User: How can an antibody grip a surface where acidic and basic side chains lie among hydrophobic ones? My target is a MazG-like NTP pyrophosphohydrolase domain protein.

Target: MSQRFDDMMKRATAVRDHYTELQVKNGHATWAPKDRMAGFVADVGDLSKLIMVKNGLRSGPEAIDSKLAHELSDCLWSVMVLADELGVDLENAFNRTMDELHERIEKEKANS

Starting antibody Fv: VH: QVQLVQSGAEVKKPGSSVKVSCKASGGIFRDYSIGWVRQAPGQGLEWMGVINLLYDLADYPQRFQGRVTITADESTATAYMELRSLRSDDTAVYYCARIPRGKHGPPKYDYWGQGTLVTVSS VL: DIQMTQSPSSLSASVGDRVTITCRASDMIVFVVNWYQHKPGEAPKLLIYSTDYLYTGVPSRFSGSGSGTDFTLTINNLQPEDFATYYCQQYYLGRASFGGGTKVEIK

A model of the two together, with the target as the first chain:
């Protein structure tokens, strides 16, 4: 596991823990993975709309590039927190998946 | 002390437009979205659309696309819903409601405005 | 767009009764639902969010459950203040829709 990826995971979970403290202070239930997923799906909806604006497929706000960067970061945060809460080693899973895809693509090229 | 205060009741003629305001206080304006929901007499709640206040990004159900515009002004902490080409069946009470953005909570309408009656009479 | 089919459209009940209201989503993609209470002349009030979480200040006689496309609101020991119309609501990709409502009337 790279130190940089581990540091990013720690930053993501620290922000999650601050939100949890706020939820408890306000007397709200803490979030389960289903709640994280519901929020993430809402973020994906926003990302989709921002991409449509960027590509001129709908009208939308100014400063689209900075808004896209922010929403991509929000989506990444949700995936990182879900992985942590579900006990998934995200860096390992990602690297293994990329290796498998690389091998599959190389086989397809060889068979063409 | 989160509050959403809406503009007053309006009487409109068919073919005209209405613009309802929703002023938010308490909390950080851009941490939320503002949704709009209406109820016509004898009918259920009908979702009209939403604006993400961080991105100034609105979205609408297909049936209202082209007729409704939802906007916001961060400097006054106010969202607006404009409905154009009014018909008699647009007579309803119009509500604004606050919804947390994904990281601030699961999607839910936890705070509502008091409602604005819009009457469209020929 | 996702439709939420709510049943029954109305019911009559007495104080102390247990009532059950159901809501069906048109698509399995609906993950969670919210429940609202609405009385004439008032704004809707959130009761249950994320299917089964009781909102702050809501009496524990209200509960929610569900999985897949089927969701349920249960009111135990119905009280006079509970006579109202109840709505389920889904939220998917930043868009919401409501069920048709269930009017709970005094018998």
């Amino acid at each position: 596991m790279s130190q940089r990826f581990d540091d990013m995971m720690k930053r993501a979970t620290a922000v999650r823990d601050h939100y949890t403290e706020l939820q408890v202070k306000n007397g709200h239930a803490t979030w389960a993975p289903k709640d994280r997923m519901a929020g993430f799906v809402a973020d994906v909806g926003d990302l989709s709309k921002l991409i449509m604006v960027k590509n001129g497929l709908r009208s939308g706000p100014e400063a689209i590039d900075s808004k896209l960067a922010h929403e991509l970061s929000d989506c990444l945060w949700s995936v990182m927190v879900l992985a942590d809460e579900l006990g998934v080693d995200l860096e390992n899973a990602f690297n293994r998946t990329m290796d498998e895809l690389h091998e599959r693509i190389e086989k397809e090229k060889a068979n063409s | 002390q989160v509050q959403l205060v809406q503009s007053g009741a309006e009487v409109k003629k068919p073919g005209s437009s209405v613009k309802v305001s929703c002023k938010a206080s308490g909390g950080i304006f851009r941490d939320y979205s503002i949704g709009w929901v209406r109820q016509a007499p004898g009918q259920g709640l009908e979702w009209m659309g939403v604006i993400n206040l961080l991105y100034d990004l609105a979205d609408y159900p297909q049936r209202f696309q082209g007729r409704v515009t939802i906007t916001a002004d961060e400097s006054t902490a106010t969202a607006y819903m404009e409905l154009r080409s009014l018909r008699s069946d647009d007579t309803a009470v119009y509500y604004c409601a606050r919804i947390p953005r994904g990281k601030h909570g699961p999607p839910k309408y936890d705070y509502w405005g008091q409602g604005t009656l819009v009457t469209v009479s020929s | 767009d996702i439709q939420m089919t709510q049943s029954p459209s109305s019911l009559s009940a007495s104080v102390g009764d247990r009532v059950t209201i159901t809501c069906r989503a048109s698509d399995m993609i609906v993950f969670v639902v919210n429940w609202y209470q609405h009385k004439p002349g008032e704004a809707p009030k959130l009761l249950i969010y994320s299917t089964d979480y009781l909102y702050t200040g809501v009496p524990s006689r209200f509960s929610g459950s569900g999985s897949g496309t089927d969701f349920t609101l249960t009111i135990n020991n119905l009280q006079p203040e509970d006579f109202a119309t109840y709505y389920c609501q889904q939220y998917y990709l930043g868009r919401a829709s409501f069920g048709g409502g269930t009017k709970v009337e005094i018998k």

Model: It must pair charges and cover nonpolar patches at once. All structures and outcomes here come from computation, not experiment. Numbering is sequential along each chain; H: and L: mark the antibody's heavy and light chains, and unprefixed residues are the target's. Each mutant is compared with its parent, the best design so far.

User: What do H:Tyr55Val, H:Leu57Phe and L:Gly94Val do?

Model: H:Tyr55 lies against Leu50 and hydrogen-bonds to Lys67, His70 and Glu71; H:Leu57 contacts Lys49 and Leu50; L:Gly94 grazes Ala42 and Lys49. Computed binding goes down sharply. The phenylalanine reaches Val53 and L:Val94 meets Gly45, but H:Val55 retains only Leu50, probably the main cost.

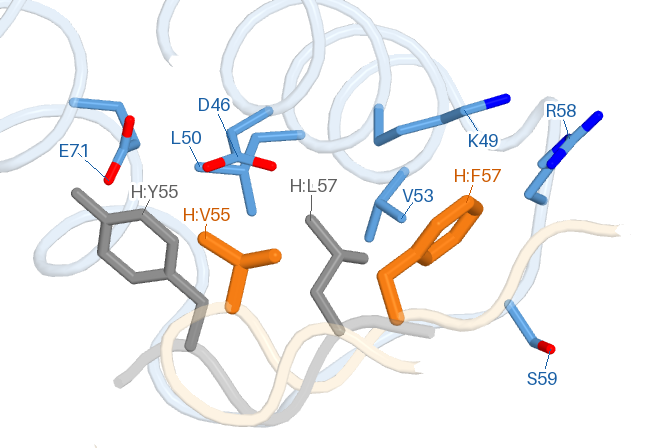
H:Tyr55Val and H:Leu57Phe near Lys49, Leu50 and Glu71, with old side chains gray, new ones orange and target residues blue. Throughout, dashed lines are the polar contacts of just the one model drawn; the text goes by what most predictions agree on, which may be fewer bonds.

User: And H:Asp59Arg, L:Phe31Tyr and L:Leu93Arg?

Model: H:Asp59 forms a salt bridge with Lys49, L:Phe31 contacts Met37, and L:Leu93 covers Val41, Val44 and Gly45. This mutant is expected to be a much weaker binder. H:Arg59 pairs with Asp46 instead and the tyrosine adds Val41, while L:Arg93 keeps only Val41. Charge likely suits that nonpolar patch poorly.

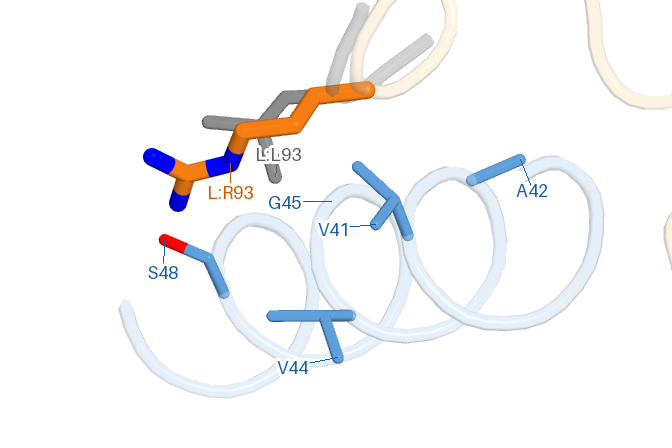
L:Leu93Arg beside Val41, Val44 and Gly45.

User: What about H:Asp56Trp, H:Pro107Ile and L:Ser50Asp?

Model: H:Asp56 skims Pro61 and Lys67, H:Pro107 rests on Ala38, and L:Ser50 hydrogen-bonds to Lys34 and Asp35. The modelled interaction gets weaker. The tryptophan gains nothing, the isoleucine leaves Ala38, and L:Asp50 sits near Asp35, where repulsion is plausible.

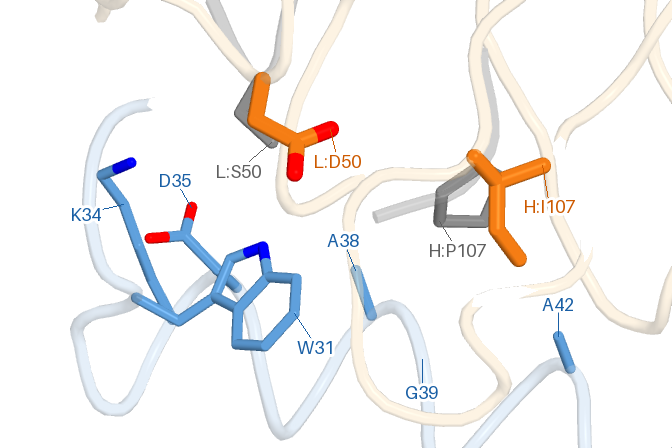
L:Ser50Asp and H:Pro107Ile with Lys34, Asp35 and Ala38.

User: H:Asp59Gln with H:Pro106Phe?

Model: H:Asp59 pairs with Lys49, and H:Pro106 sits on Trp31 and Asp35. The combination is predicted to be harmful. Both replacements keep those neighbours, but neutral glutamine cannot form the salt bridge, and H:Pro107 slips off Ala38. Either could matter.

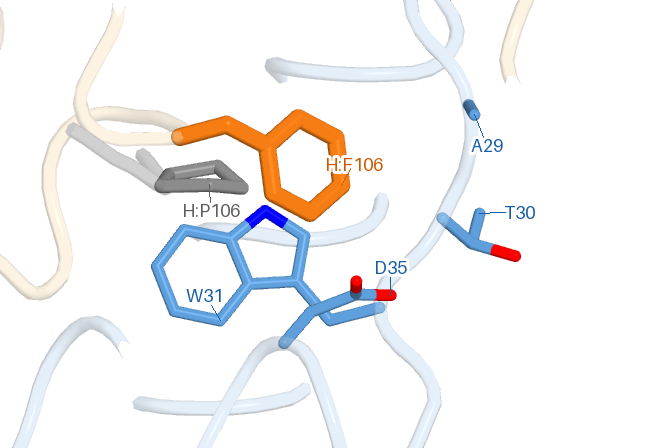
H:Pro106Phe beside Trp31 and Asp35.

User: How about H:Leu57Ile, H:His104Phe and H:Lys108Arg?

Model: H:Leu57 touches Lys49 and Leu50, H:His104 touches Tyr19, and H:Lys108 has no stable partner. Computed binding goes up, making this the new parent. Isoleucine trades Leu50 for Arg58, phenylalanine stays on Tyr19, and arginine brushes Trp31. A less polar ring may suit Tyr19, though no mutation is tested alone.

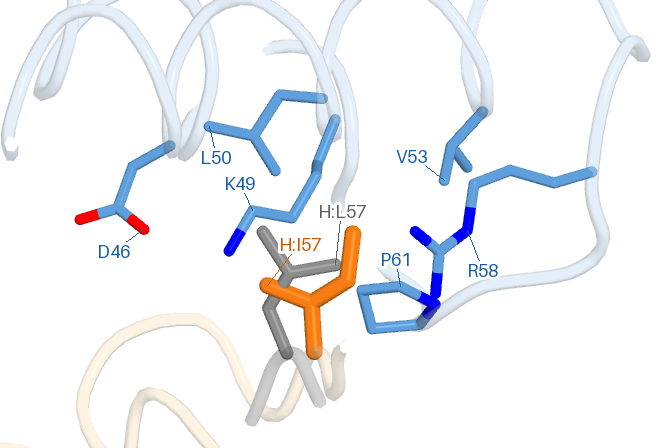
H:Leu57Ile among Lys49, Leu50 and Arg58.

User: What happens with H:Lys103Trp, L:Phe31Glu and L:Tyr92Ile?

Model: H:Lys103 pairs with Asp74 and lies against Trp77, L:Phe31 covers Met37 and Ala38, and L:Tyr92 contacts Val41. A weaker binder is expected. Tryptophan keeps both partners, with a hydrogen bond replacing the salt bridge, and isoleucine keeps Val41. Glutamate hardly reaches Met37, so lost hydrophobic cover may contribute.

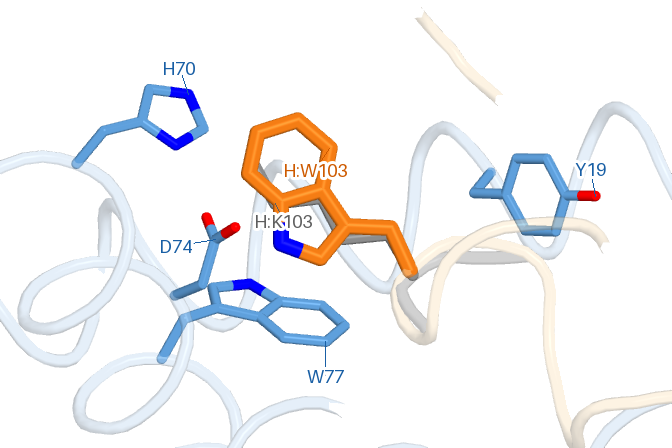
H:Lys103Trp beside Asp74 and Trp77.

User: And H:Arg101Tyr plus H:Arg108Leu?

Model: H:Arg101, in CDR-H3, forms a salt bridge with Asp74; H:Arg108 only brushes Trp31. The modelled interaction weakens. Tyrosine just skims His70 and Asp74, and leucine finds no steady partner. This acidic stretch probably favors a positive charge at H:101.

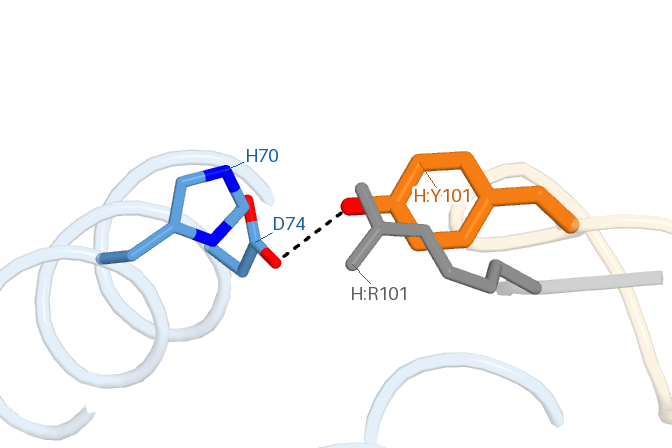
H:Arg101Tyr near His70 and Asp74.

User: What of H:Tyr55Phe and H:Pro106Gly?

Model: H:Tyr55 hydrogen-bonds to His70 and Glu71 through its side chain, while H:Pro106 rests on Trp31 and Asp35. Computed binding goes down. Phenylalanine keeps the packing but, lacking a hydroxyl, loses those bonds. Glycine gains backbone bonds to Asp35 yet leaves Trp31. Both losses may count.

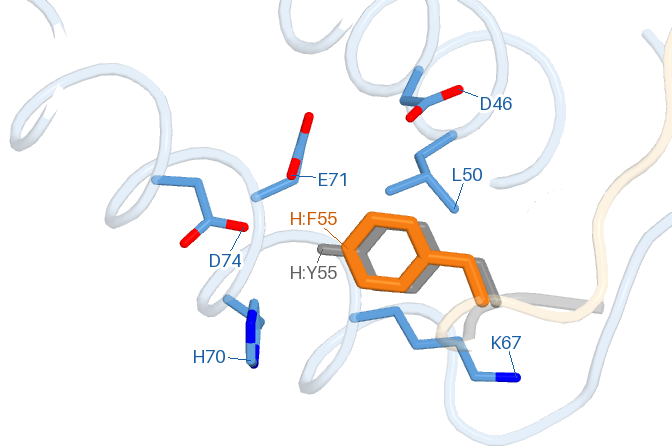
H:Tyr55Phe among Leu50, Lys67, His70 and Glu71.

User: H:Ile57Thr, L:Tyr49Val and L:Tyr53Phe?

Model: H:Ile57 contacts Lys49 and Arg58, the framework residue L:Tyr49 contacts Trp31, and L:Tyr53 touches Ala29 and Trp31 while hydrogen-bonding to Asp35. The set is predicted to be harmless, with no clear gain, so the parent stays. Threonine shifts to Pro61, valine keeps Trp31, and phenylalanine keeps only Ala29. These positions seem tolerant, although a new bridge from H:Arg101 to Asp43 could be compensating.

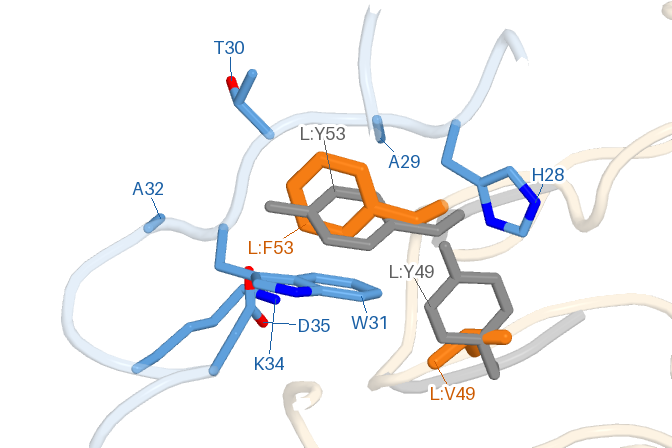
L:Tyr53Phe and L:Tyr49Val near Ala29, Trp31 and Asp35.

User: What about H:Asn52Ile, H:Arg108Phe and L:Ser50Arg?

Model: H:Asn52 hydrogen-bonds to Asp46, H:Arg108 grazes Trp31, and L:Ser50 bonds to Lys34 and Asp35. The modelled interaction gets far weaker. L:Arg50 gains a salt bridge with Asp35, but L:Tyr53 loses its bond there, and the phenylalanine has no steady contact. Isoleucine lies against Asp46 without bonding, perhaps leaving that charge unsatisfied.

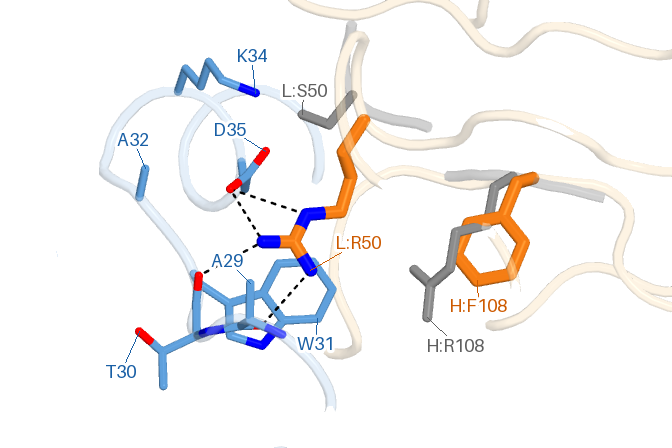
L:Ser50Arg and H:Arg108Phe around Trp31, Lys34 and Asp35.

User: And H:Lys103Leu with L:Tyr53Lys?

Model: H:Lys103 engages Asp74 and Trp77; L:Tyr53 engages Ala29, Trp31 and Asp35. This mutant is expected to be a stronger binder and becomes the parent. Leucine gives up a salt bridge but nestles against Tyr19 and Trp77. The new lysine pairs with Asp35 and bonds to the Thr30 backbone, and H:Arg101 adds Asp46. Plausibly both suit their surroundings, one aromatic and one acidic, but their shares are unknown.

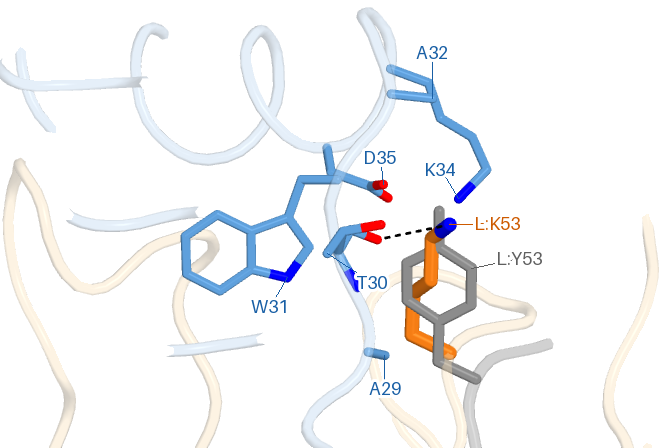
L:Tyr53Lys beside Thr30 and Asp35.

User: What do H:Gly105Ser and H:Pro106Asp do?

Model: H:Gly105 lightly touches Trp31 and Gly39, and H:Pro106 lies on Trp31 and Asp35. They are predicted to be very harmful. Serine gains a hydrogen bond to Asp43, but aspartate loses contact with Asp35, and H:Pro107 leaves Ala38 and Ala42. The loop probably sits less well.

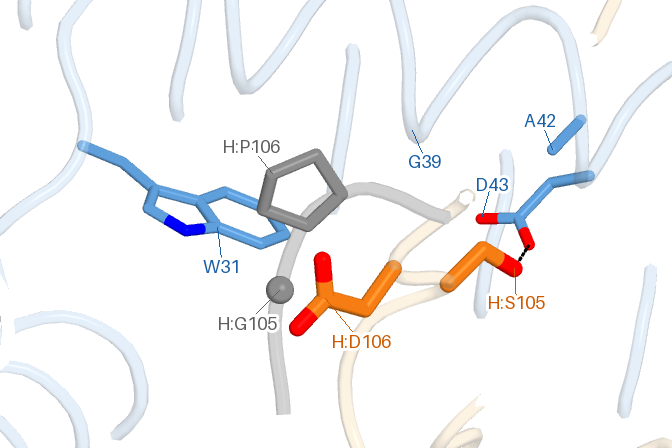
H:Gly105Ser and H:Pro106Asp near Trp31, Gly39 and Asp43, with the old binder laid onto the new pose.

User: L:Tyr49Arg together with L:Leu93Arg?

Model: L:Tyr49 contacts and hydrogen-bonds to Trp31; L:Leu93 spans Val41, Val44 and Gly45. Computed binding drops steeply. L:Arg49 abandons Trp31 for the Ala29 backbone, L:Arg93 again holds only Val41, and H:Arg101 loses bridges to Asp46 and Glu71. Uncovering both hydrophobic spots is a likely cost.

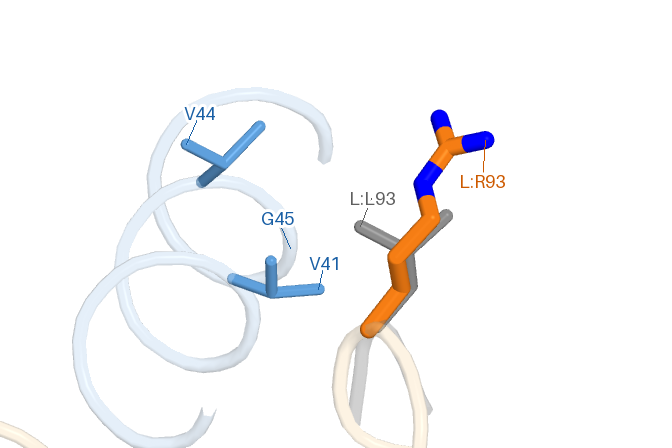
L:Leu93Arg against Val41, Val44 and Gly45.

User: How about H:Leu54Thr, H:Phe104Leu and H:Pro106Ser?

Model: These residues rest on His70, on Tyr19, and on Trp31 and Asp35, respectively. A much weaker binder is expected. Leucine keeps Tyr19, but threonine and serine make only glancing contacts, suggesting that these small polar side chains leave gaps.

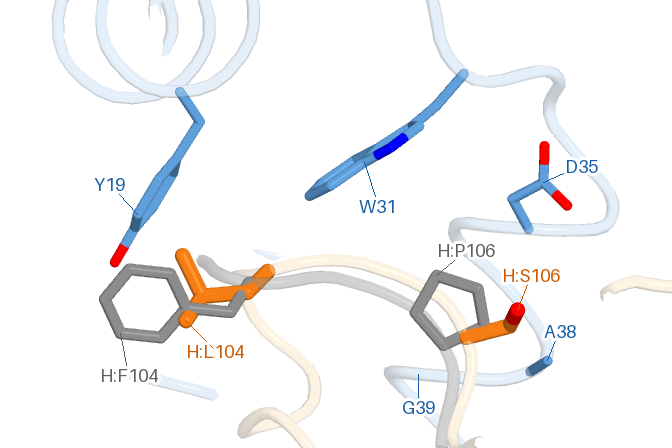
H:Pro106Ser and H:Phe104Leu near Tyr19, Trp31 and Asp35.

User: And H:Gly102Leu with L:Asp52Arg?

Model: H:Gly102 skims Asp43 and Trp77, while L:Asp52 pairs with Lys34 and lies near Asp35. The modelled interaction becomes much weaker. Leucine only grazes Tyr19, and arginine has no stable partner. The broken salt bridge may be responsible, or the loop may need glycine's flexibility.

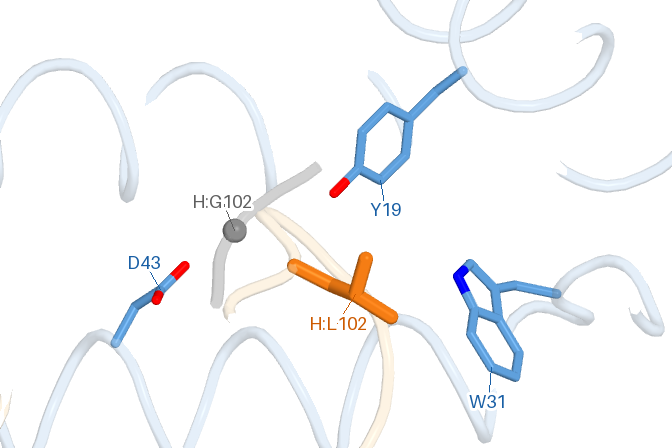
H:Gly102Leu near Tyr19, Trp31 and Asp43.

User: What about H:Gly105His, H:Pro106Phe and L:Leu93Glu?

Model: H:Gly105 brushes Trp31 and Gly39, H:Pro106 contacts Trp31 and Asp35, and L:Leu93 covers Val41, Val44 and Gly45. Computed binding goes down a long way. Histidine makes little contact and phenylalanine adds Ala38, but glutamate loses both valines. That patch seems to disfavor either charge.

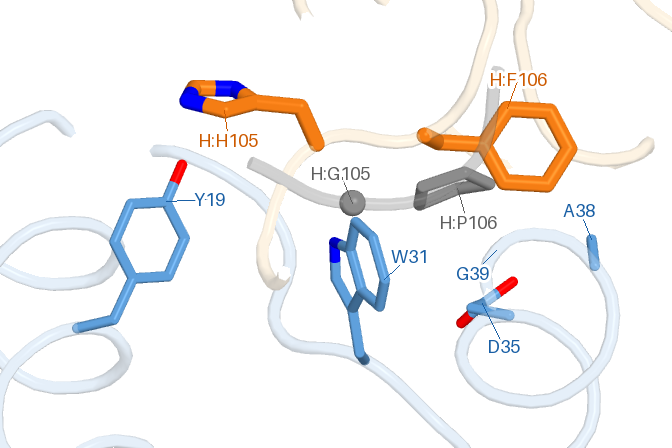
H:Gly105His and H:Pro106Phe near Tyr19, Trp31 and Ala38.

User: Which design comes out best overall?

Model: The one carrying H:Leu57Ile, H:Lys103Leu, H:His104Phe, H:Lys108Arg and L:Tyr53Lys. It is expected to be a far stronger binder than the start, and its interface is predicted with confidence.

Final Fv: VH: QVQLVQSGAEVKKPGSSVKVSCKASGGIFRDYSIGWVRQAPGQGLEWMGVINLLYDIADYPQRFQGRVTITADESTATAYMELRSLRSDDTAVYYCARIPRGLFGPPRYDYWGQGTLVTVSS VL: DIQMTQSPSSLSASVGDRVTITCRASDMIVFVVNWYQHKPGEAPKLLIYSTDKLYTGVPSRFSGSGSGTDFTLTINNLQPEDFATYYCQQYYLGRASFGGGTKVEIK

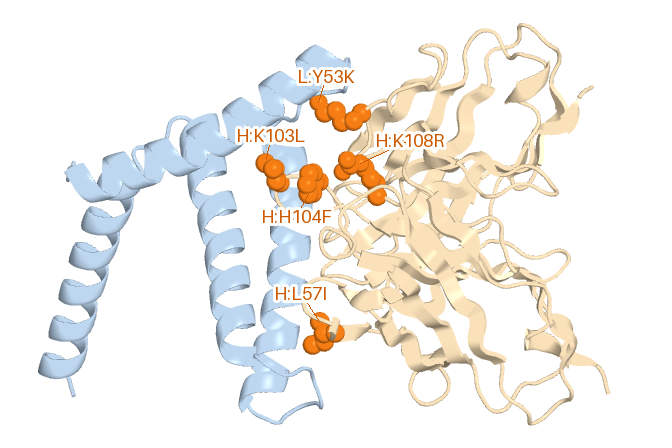
The final complex, with the target pale blue, the binder pale orange and side chains that differ from the start as orange spheres.

User: So what does this target want?

Model: Mutations always come in groups, so individual roles are inferred. The predictions favor tyrosine at H:55 for packing and bonding with His70 and Glu71, and asparagine at H:52 for Asp46. They favor matched charges: H:Arg101 among Asp46, Glu71 and Asp74, H:Asp59 at Lys49, L:Asp52 at Lys34, and L:Lys53 at Asp35, with a small neutral L:Ser50 nearby.

Nonpolar side chains suit the hydrophobic patches: H:Leu103 and H:Phe104 around Tyr19 and Trp77, L:Phe31 on Met37, and L:Leu93 on Val41 and Val44. H:57 appears more forgiving.

The predictions argue against charges at L:31 or L:93, against removing the salt bridges at H:59, H:101 or L:52, and against replacing the glycines and prolines of CDR-H3, especially H:Pro106.